The binder covers a patch of a UPF0434 protein from Devosiaceae, where helical turns and neighbouring loops present methionine, leucine, valine and proline side chains among charged and polar ones.

The target sequence is MTTQRETLDPKTLEMLVCPLTKTRLTLSKDGTELFSAAAKLAFPIRRGVPMLSLEEARPYDPGQAERPPRLTS

The starting design, a minibinder of 84 residues, is SSMIEMLKKLVRRYKEFFLENPKKIKSFIDFLFIASDNMKSEKAKKILEEQGNKMIEAVAKGELSEKEIVKEIGDEILKKLDKL

Every structure and every effect on binding described here is a computational prediction, and none is a measurement. Each variant is made from the running best and compared with it.

The first replacement is D37Y, in the binder's second helix. The starting design cannot be placed reliably on the target, so the aspartate has no assignable partner. Should D37Y be made, recognition of the target is predicted to improve greatly. The tyrosine lies against target K22, and its ring probably offers the lysine's long hydrocarbon stem a surface that aspartate cannot. This variant becomes the running best.

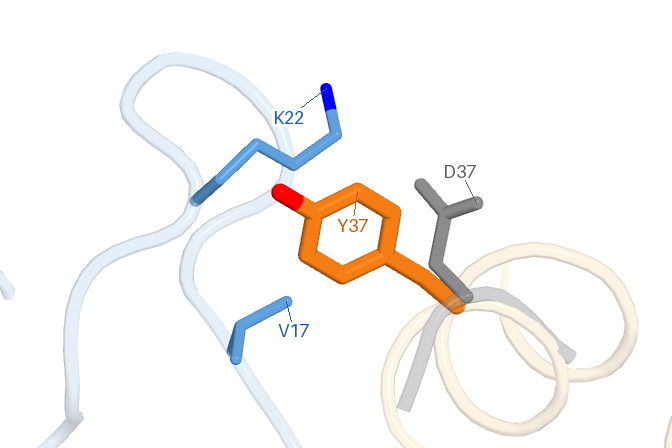
D37Y beside target V17 and K22, with the old side chain in gray, the new one in orange and target residues in blue. Throughout, dashed lines are the polar contacts of just the one model drawn; some don't hold up in repeat predictions, and the text doesn't count them.

L7A shortens a first-helix leucine that rests on target M15. It would seem that L7A leaves predicted affinity far lower, and the leucine stays. Alanine still reaches M15, but the neighbours rearrange: binder M6 loses that methionine, F31 picks it up, and S27 loses its hydrogen bond to target S53. The leucine's bulk may be what seats the helices properly.

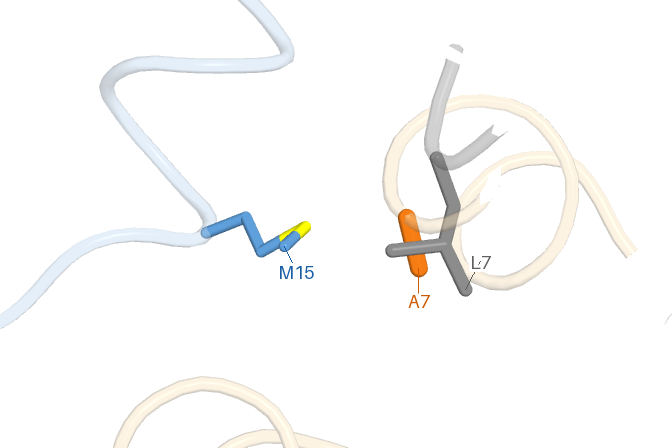
L7A, shown with target M15.

M3F puts a ring near the start of the first helix, where the methionine also touches target M15. With M3F, computed affinity stays about where it was. The phenylalanine only grazes M15, while binder N38 gains contact with target V17, so a small loss and a small gain may cancel. The replacement is not kept.

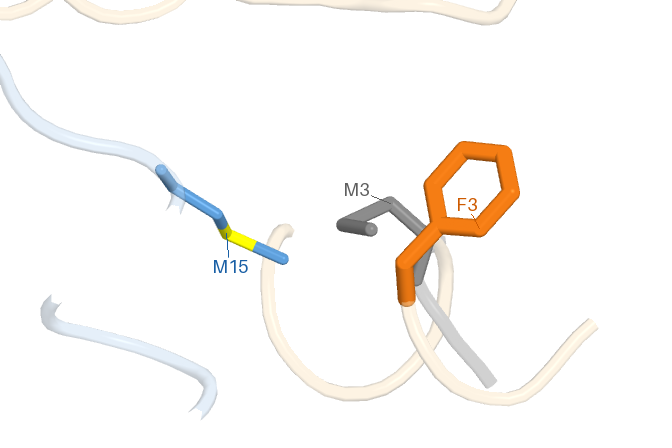
M3F near target M15.

D30N removes the charge from a second-helix aspartate that hydrogen-bonds to target S53. When D30N is applied, binding is expected to weaken sharply. The binder no longer has a dependable placement, which leaves no contacts to explain the loss. The running best is unchanged.

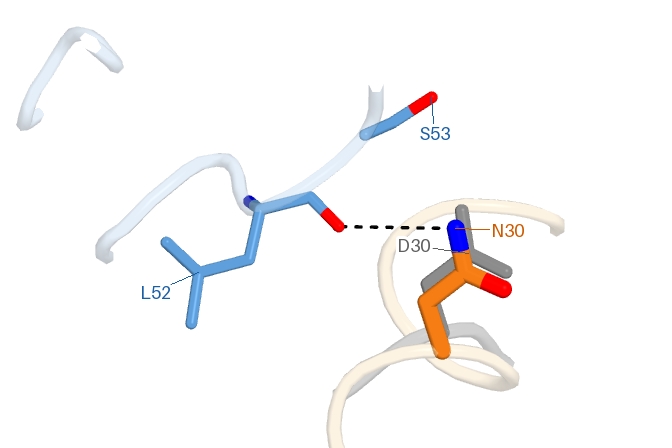
D30N beside target L52 and S53.

The next variant combines M6T, D30N and I34S. Binder M6, in the first helix, touches target K11 and M15; in the second, D30 bonds to S53 and I34 sits against L16, V17, P19 and L52. The combination likely favors complex formation in the model, and all three replacements are carried forward. T6 keeps the methionine's partners, N30 lies against target P19 and L52 and bonds to the L52 backbone, and S34 bonds to the backbone of V17. A smaller residue at position 34 may let the helix settle against the target's main chain, though this variant alone cannot assign the credit.

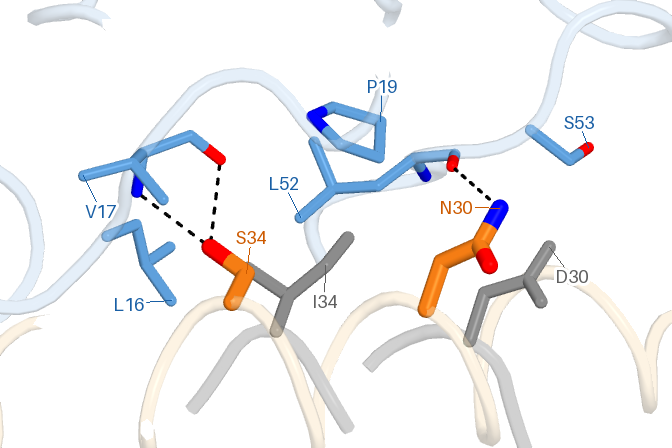
I34S and D30N with target L16, V17, P19, L52 and S53.

M3F returns on this new background, where binder M3 still touches target M15. Set against the running best, the M3F variant is predicted to be a roughly equivalent binder. The ring now meets both K11 and M15 of the target, suggesting that either hydrophobic side chain serves here. Methionine is retained.

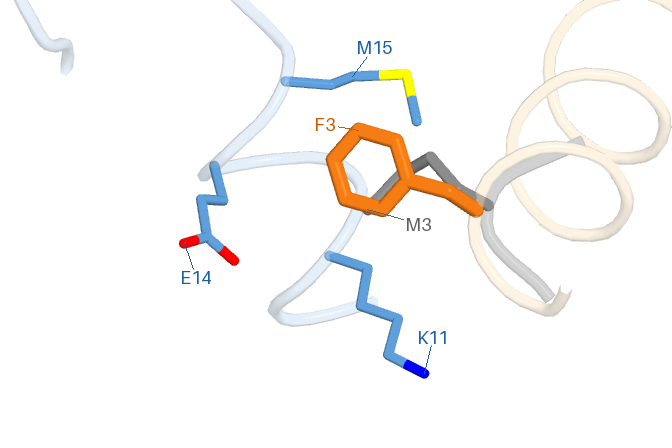
M3F with target K11, E14 and M15.

N30D restores the charge where the binder's asparagine touches target P19 and L52 and bonds to the latter's backbone. Should N30D be made, predicted recognition will continue essentially unaltered. Aspartate keeps only the packing against L52, so the backbone bond appears dispensable. N30 stays. The same two residues differed greatly before, a reminder that a replacement's effect depends on its surroundings.

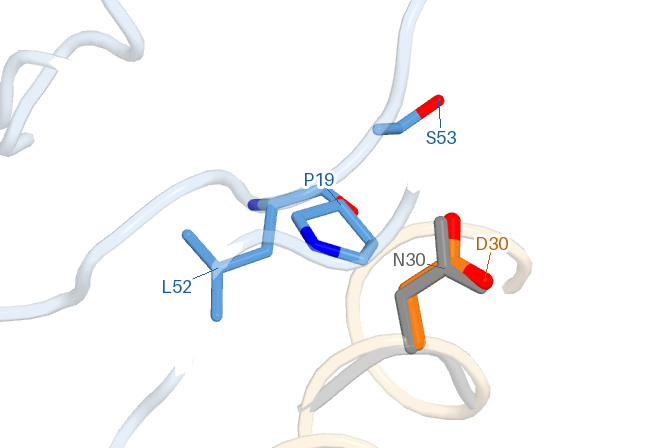
N30D beside target P19, L52 and S53.

F31P replaces a second-helix phenylalanine that leans on target L16. It would seem that F31P leaves modelled affinity lower, and it is dropped. The proline touches target L52 instead, and K24, in the binder's loop, loses its packing against target M51 and E56. Proline lacks both the aromatic surface and the backbone NH that a helix uses, so it may distort this segment.

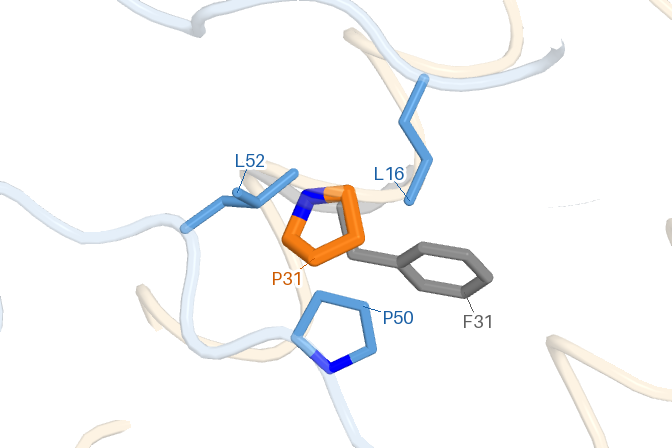
F31P among target L16, P50 and L52.

R13N changes a first-helix arginine that just brushes target G48 and V49. With R13N, predicted affinity holds about level. The asparagine skims V49, and binder N38 loses its bond to the backbone of target E14. Position 13 seems too peripheral to matter much, and the arginine remains.

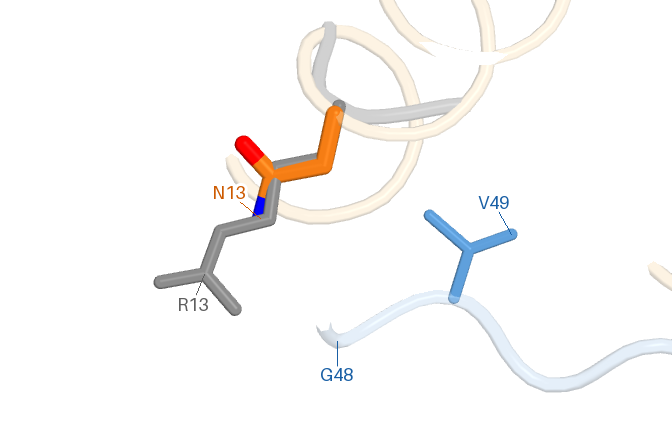
R13N near target G48 and V49.

S34I returns isoleucine to the site where the binder's serine bonds to the backbone of target V17. When S34I is applied, modelled binding should weaken greatly, so serine stays. Isoleucine touches target L16, P19 and L52, but its side chain cannot make that bond; binder N30 also loses its packing on P19 and L52, and Y37 loses V17. This single reversal shows that S34 matters, probably because a branched side chain here holds its neighbours away from the target.

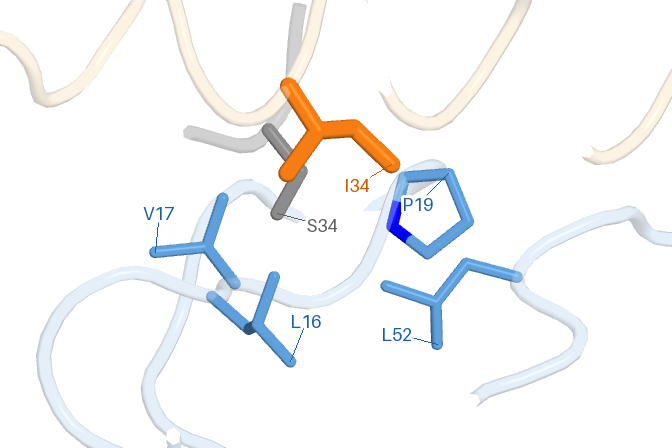
S34I against target L16, V17, P19 and L52.

N30D, Y37S and N38Q come together in the second helix. Beforehand, N30 engages target P19 and L52, Y37 covers V17 and K22, and N38 bonds to the E14 backbone. The trio is predicted to disfavor complex formation strongly and is discarded. D30 still touches P19 and L52, S37 hardly reaches V17, and Q38 trades the hydrogen bond for packing on M15 and V17. Since N30D alone is tolerated, the missing tyrosine ring is a plausible cause, though N38Q may contribute.

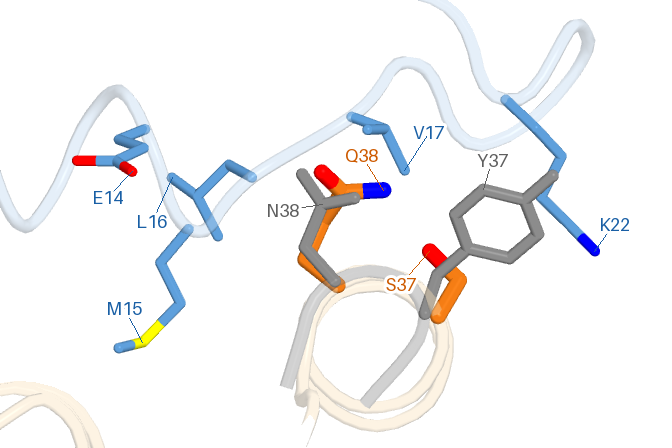
N38Q and Y37S with target E14, M15, L16, V17 and K22.

N30H puts an imidazole ring in place of the amide that meets target P19 and L52. The N30H variant, set against the running best, is a comparable binder by prediction, and is not adopted. Histidine touches P19, L52 and S53 without the L52 backbone bond, while binder S27 gains a bond to the S53 backbone. The new contacts may make up for the old.

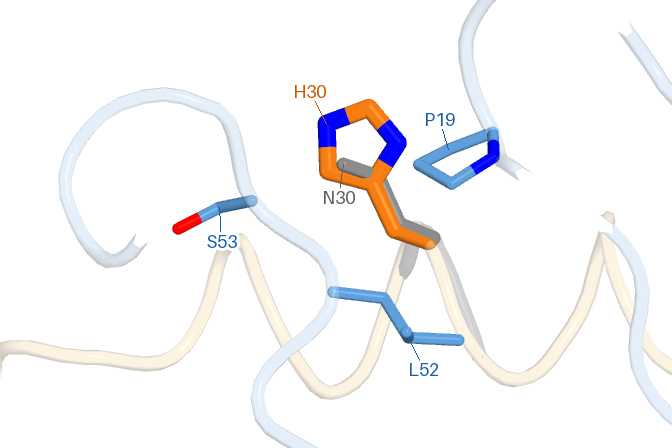
N30H beside target P19, L52 and S53.

S27L replaces a serine early in the second helix that touches target M51 and hydrogen-bonds to S53. Should S27L be made, recognition is expected to remain much the same. Leucine spreads over target M51, L52 and S53, but binder F17 loses target R46, and K24 loses its packing on M51 and E56. The local gain seems to be paid for nearby, and serine is retained.

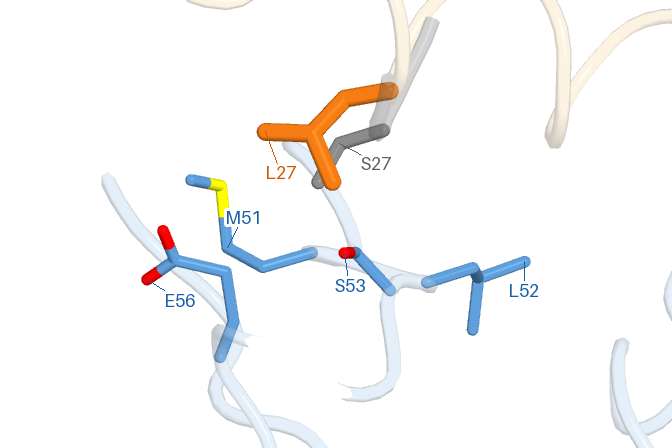
S27L with target M51, L52, S53 and E56.

N30Q lengthens by one carbon the binder side chain that rests on target P19 and L52. It would seem that N30Q leaves computed affinity about where it was. Glutamine touches L52 and S53, and binder S27 again gains a bond to the S53 backbone. With serine at 34, position 30 appears to accept various polar residues. The running best keeps asparagine.

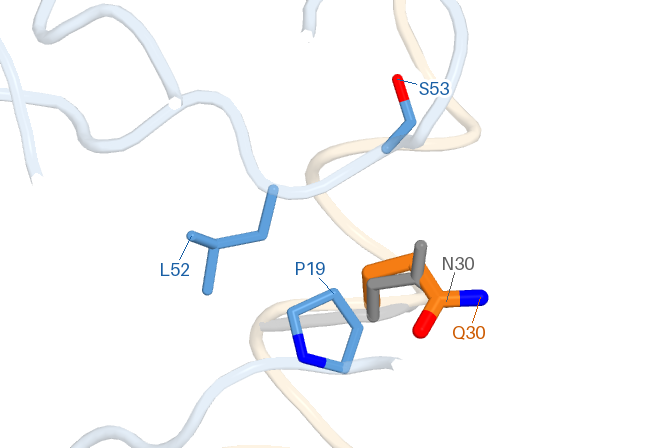
N30Q near target P19, L52 and S53.

F18M changes a first-helix phenylalanine that has no lasting contact with the target. With F18M, the predicted affinity of the binder rises, and this variant becomes the running best. The methionine makes only glancing contact with target M51, while binder K26 gains contact with target S53. These contacts hardly explain the gain; a flexible side chain may let the binder's own helices pack a little differently.

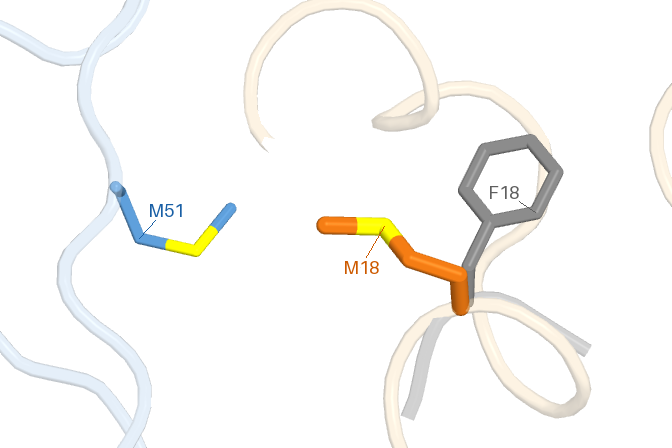
F18M, shown with target M51.

S34F puts an aromatic ring where the binder's serine bonds to the backbone of target V17. When S34F is applied, the predicted association weakens greatly, and the variant is set aside. The ring reaches V17, P19 and K22, but the hydrogen bond is gone and binder N30 loses P19. As with isoleucine, hydrophobic bulk seems a poor substitute for a close polar fit.

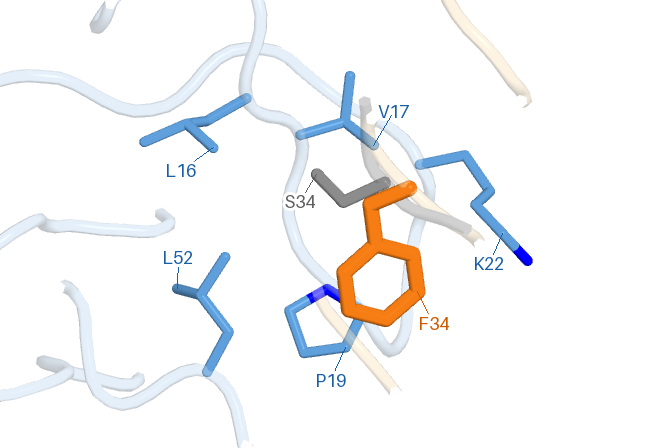
S34F among target L16, V17, P19, K22 and L52.

T6M, S34I and Y37D restore three starting residues. In the running best, T6 touches target K11, T12 and M15, S34 bonds to the V17 backbone, and Y37 lies on V17 and K22. Together they likely disfavor complex formation in the model, and none is kept. M6 holds only K11, I34 packs against L16, V17, P19 and L52 without the bond, and D37 finds no consistent partner. The losses fit the earlier results at 34 and 37, but do not explain why the drop is milder than for S34I alone.

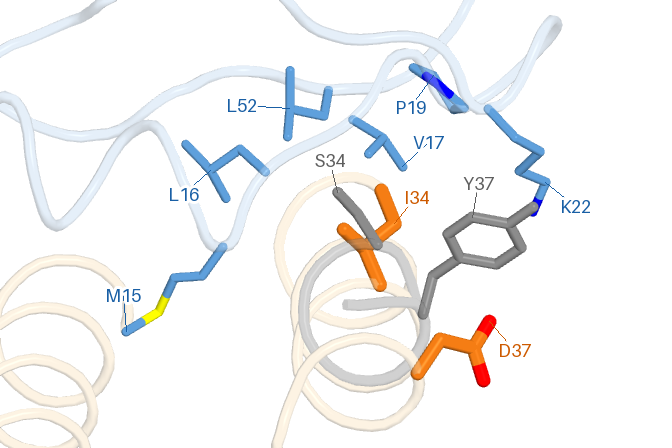
S34I and Y37D with target M15, L16, V17, P19, K22 and L52.

T6D, F17W and S27I span both helices. Binder T6 touches target K11, T12 and M15; F17 lies across R46, R47, V49 and M51; and S27 touches M51 and bonds to S53 and the L52 backbone. Set against the running best, this variant is a weaker binder by prediction, and is not kept. D6 sits near the like charge of target D9, W17 loses R46, and I27 touches M51 and E56 but gives up the serine's bonds. Repulsion and poorer fit could both contribute, and their effects cannot be separated.

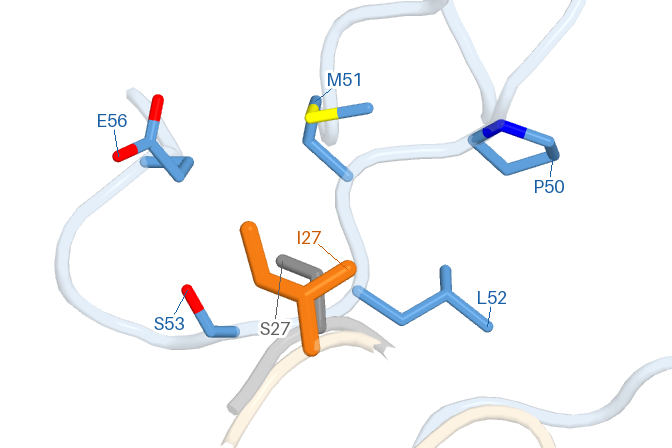
S27I beside target P50, M51, L52, S53 and E56.

The best design overall is the F18M variant, which also carries M6T, D30N, I34S and D37Y. It has a confidently modelled interface and is predicted to bind far better than the start.

Its sequence is SSMIETLKKLVRRYKEFMLENPKKIKSFINFLFSASYNMKSEKAKKILEEQGNKMIEAVAKGELSEKEIVKEIGDEILKKLDKL

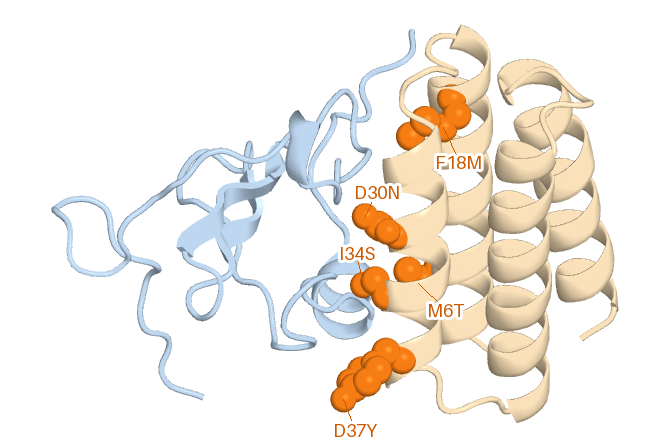
The whole final complex, with the target in pale blue, the binder in pale orange and side chains that differ from the start as orange spheres.

The predictions favor a binder that lays two helices across this patch. On the first, L7 supplies hydrophobic bulk against target M15, flanked by M3 and T6, while Y14 and F17 cover the target loop from R46 to M51. On the second, the clearest preferences are a small hydrogen-bonding serine at 34, facing the backbone of target V17, and a tyrosine at 37, lying on V17 and K22. Binder F31 covers target L16, and methionine is favored over phenylalanine at 18. Binder E20, K24 and K26 form salt bridges with target R47, E56 and E55 respectively, though no variant tests them.

Binder positions 3, 13 and 27 tolerate the single replacements tried, as does 30 once T6 and S34 are present. The predictions argue against bulky hydrophobic residues at 34, alanine at 7, proline at 31 and loss of the ring at 37, and, more tentatively, against an acidic residue at 6 beside target D9.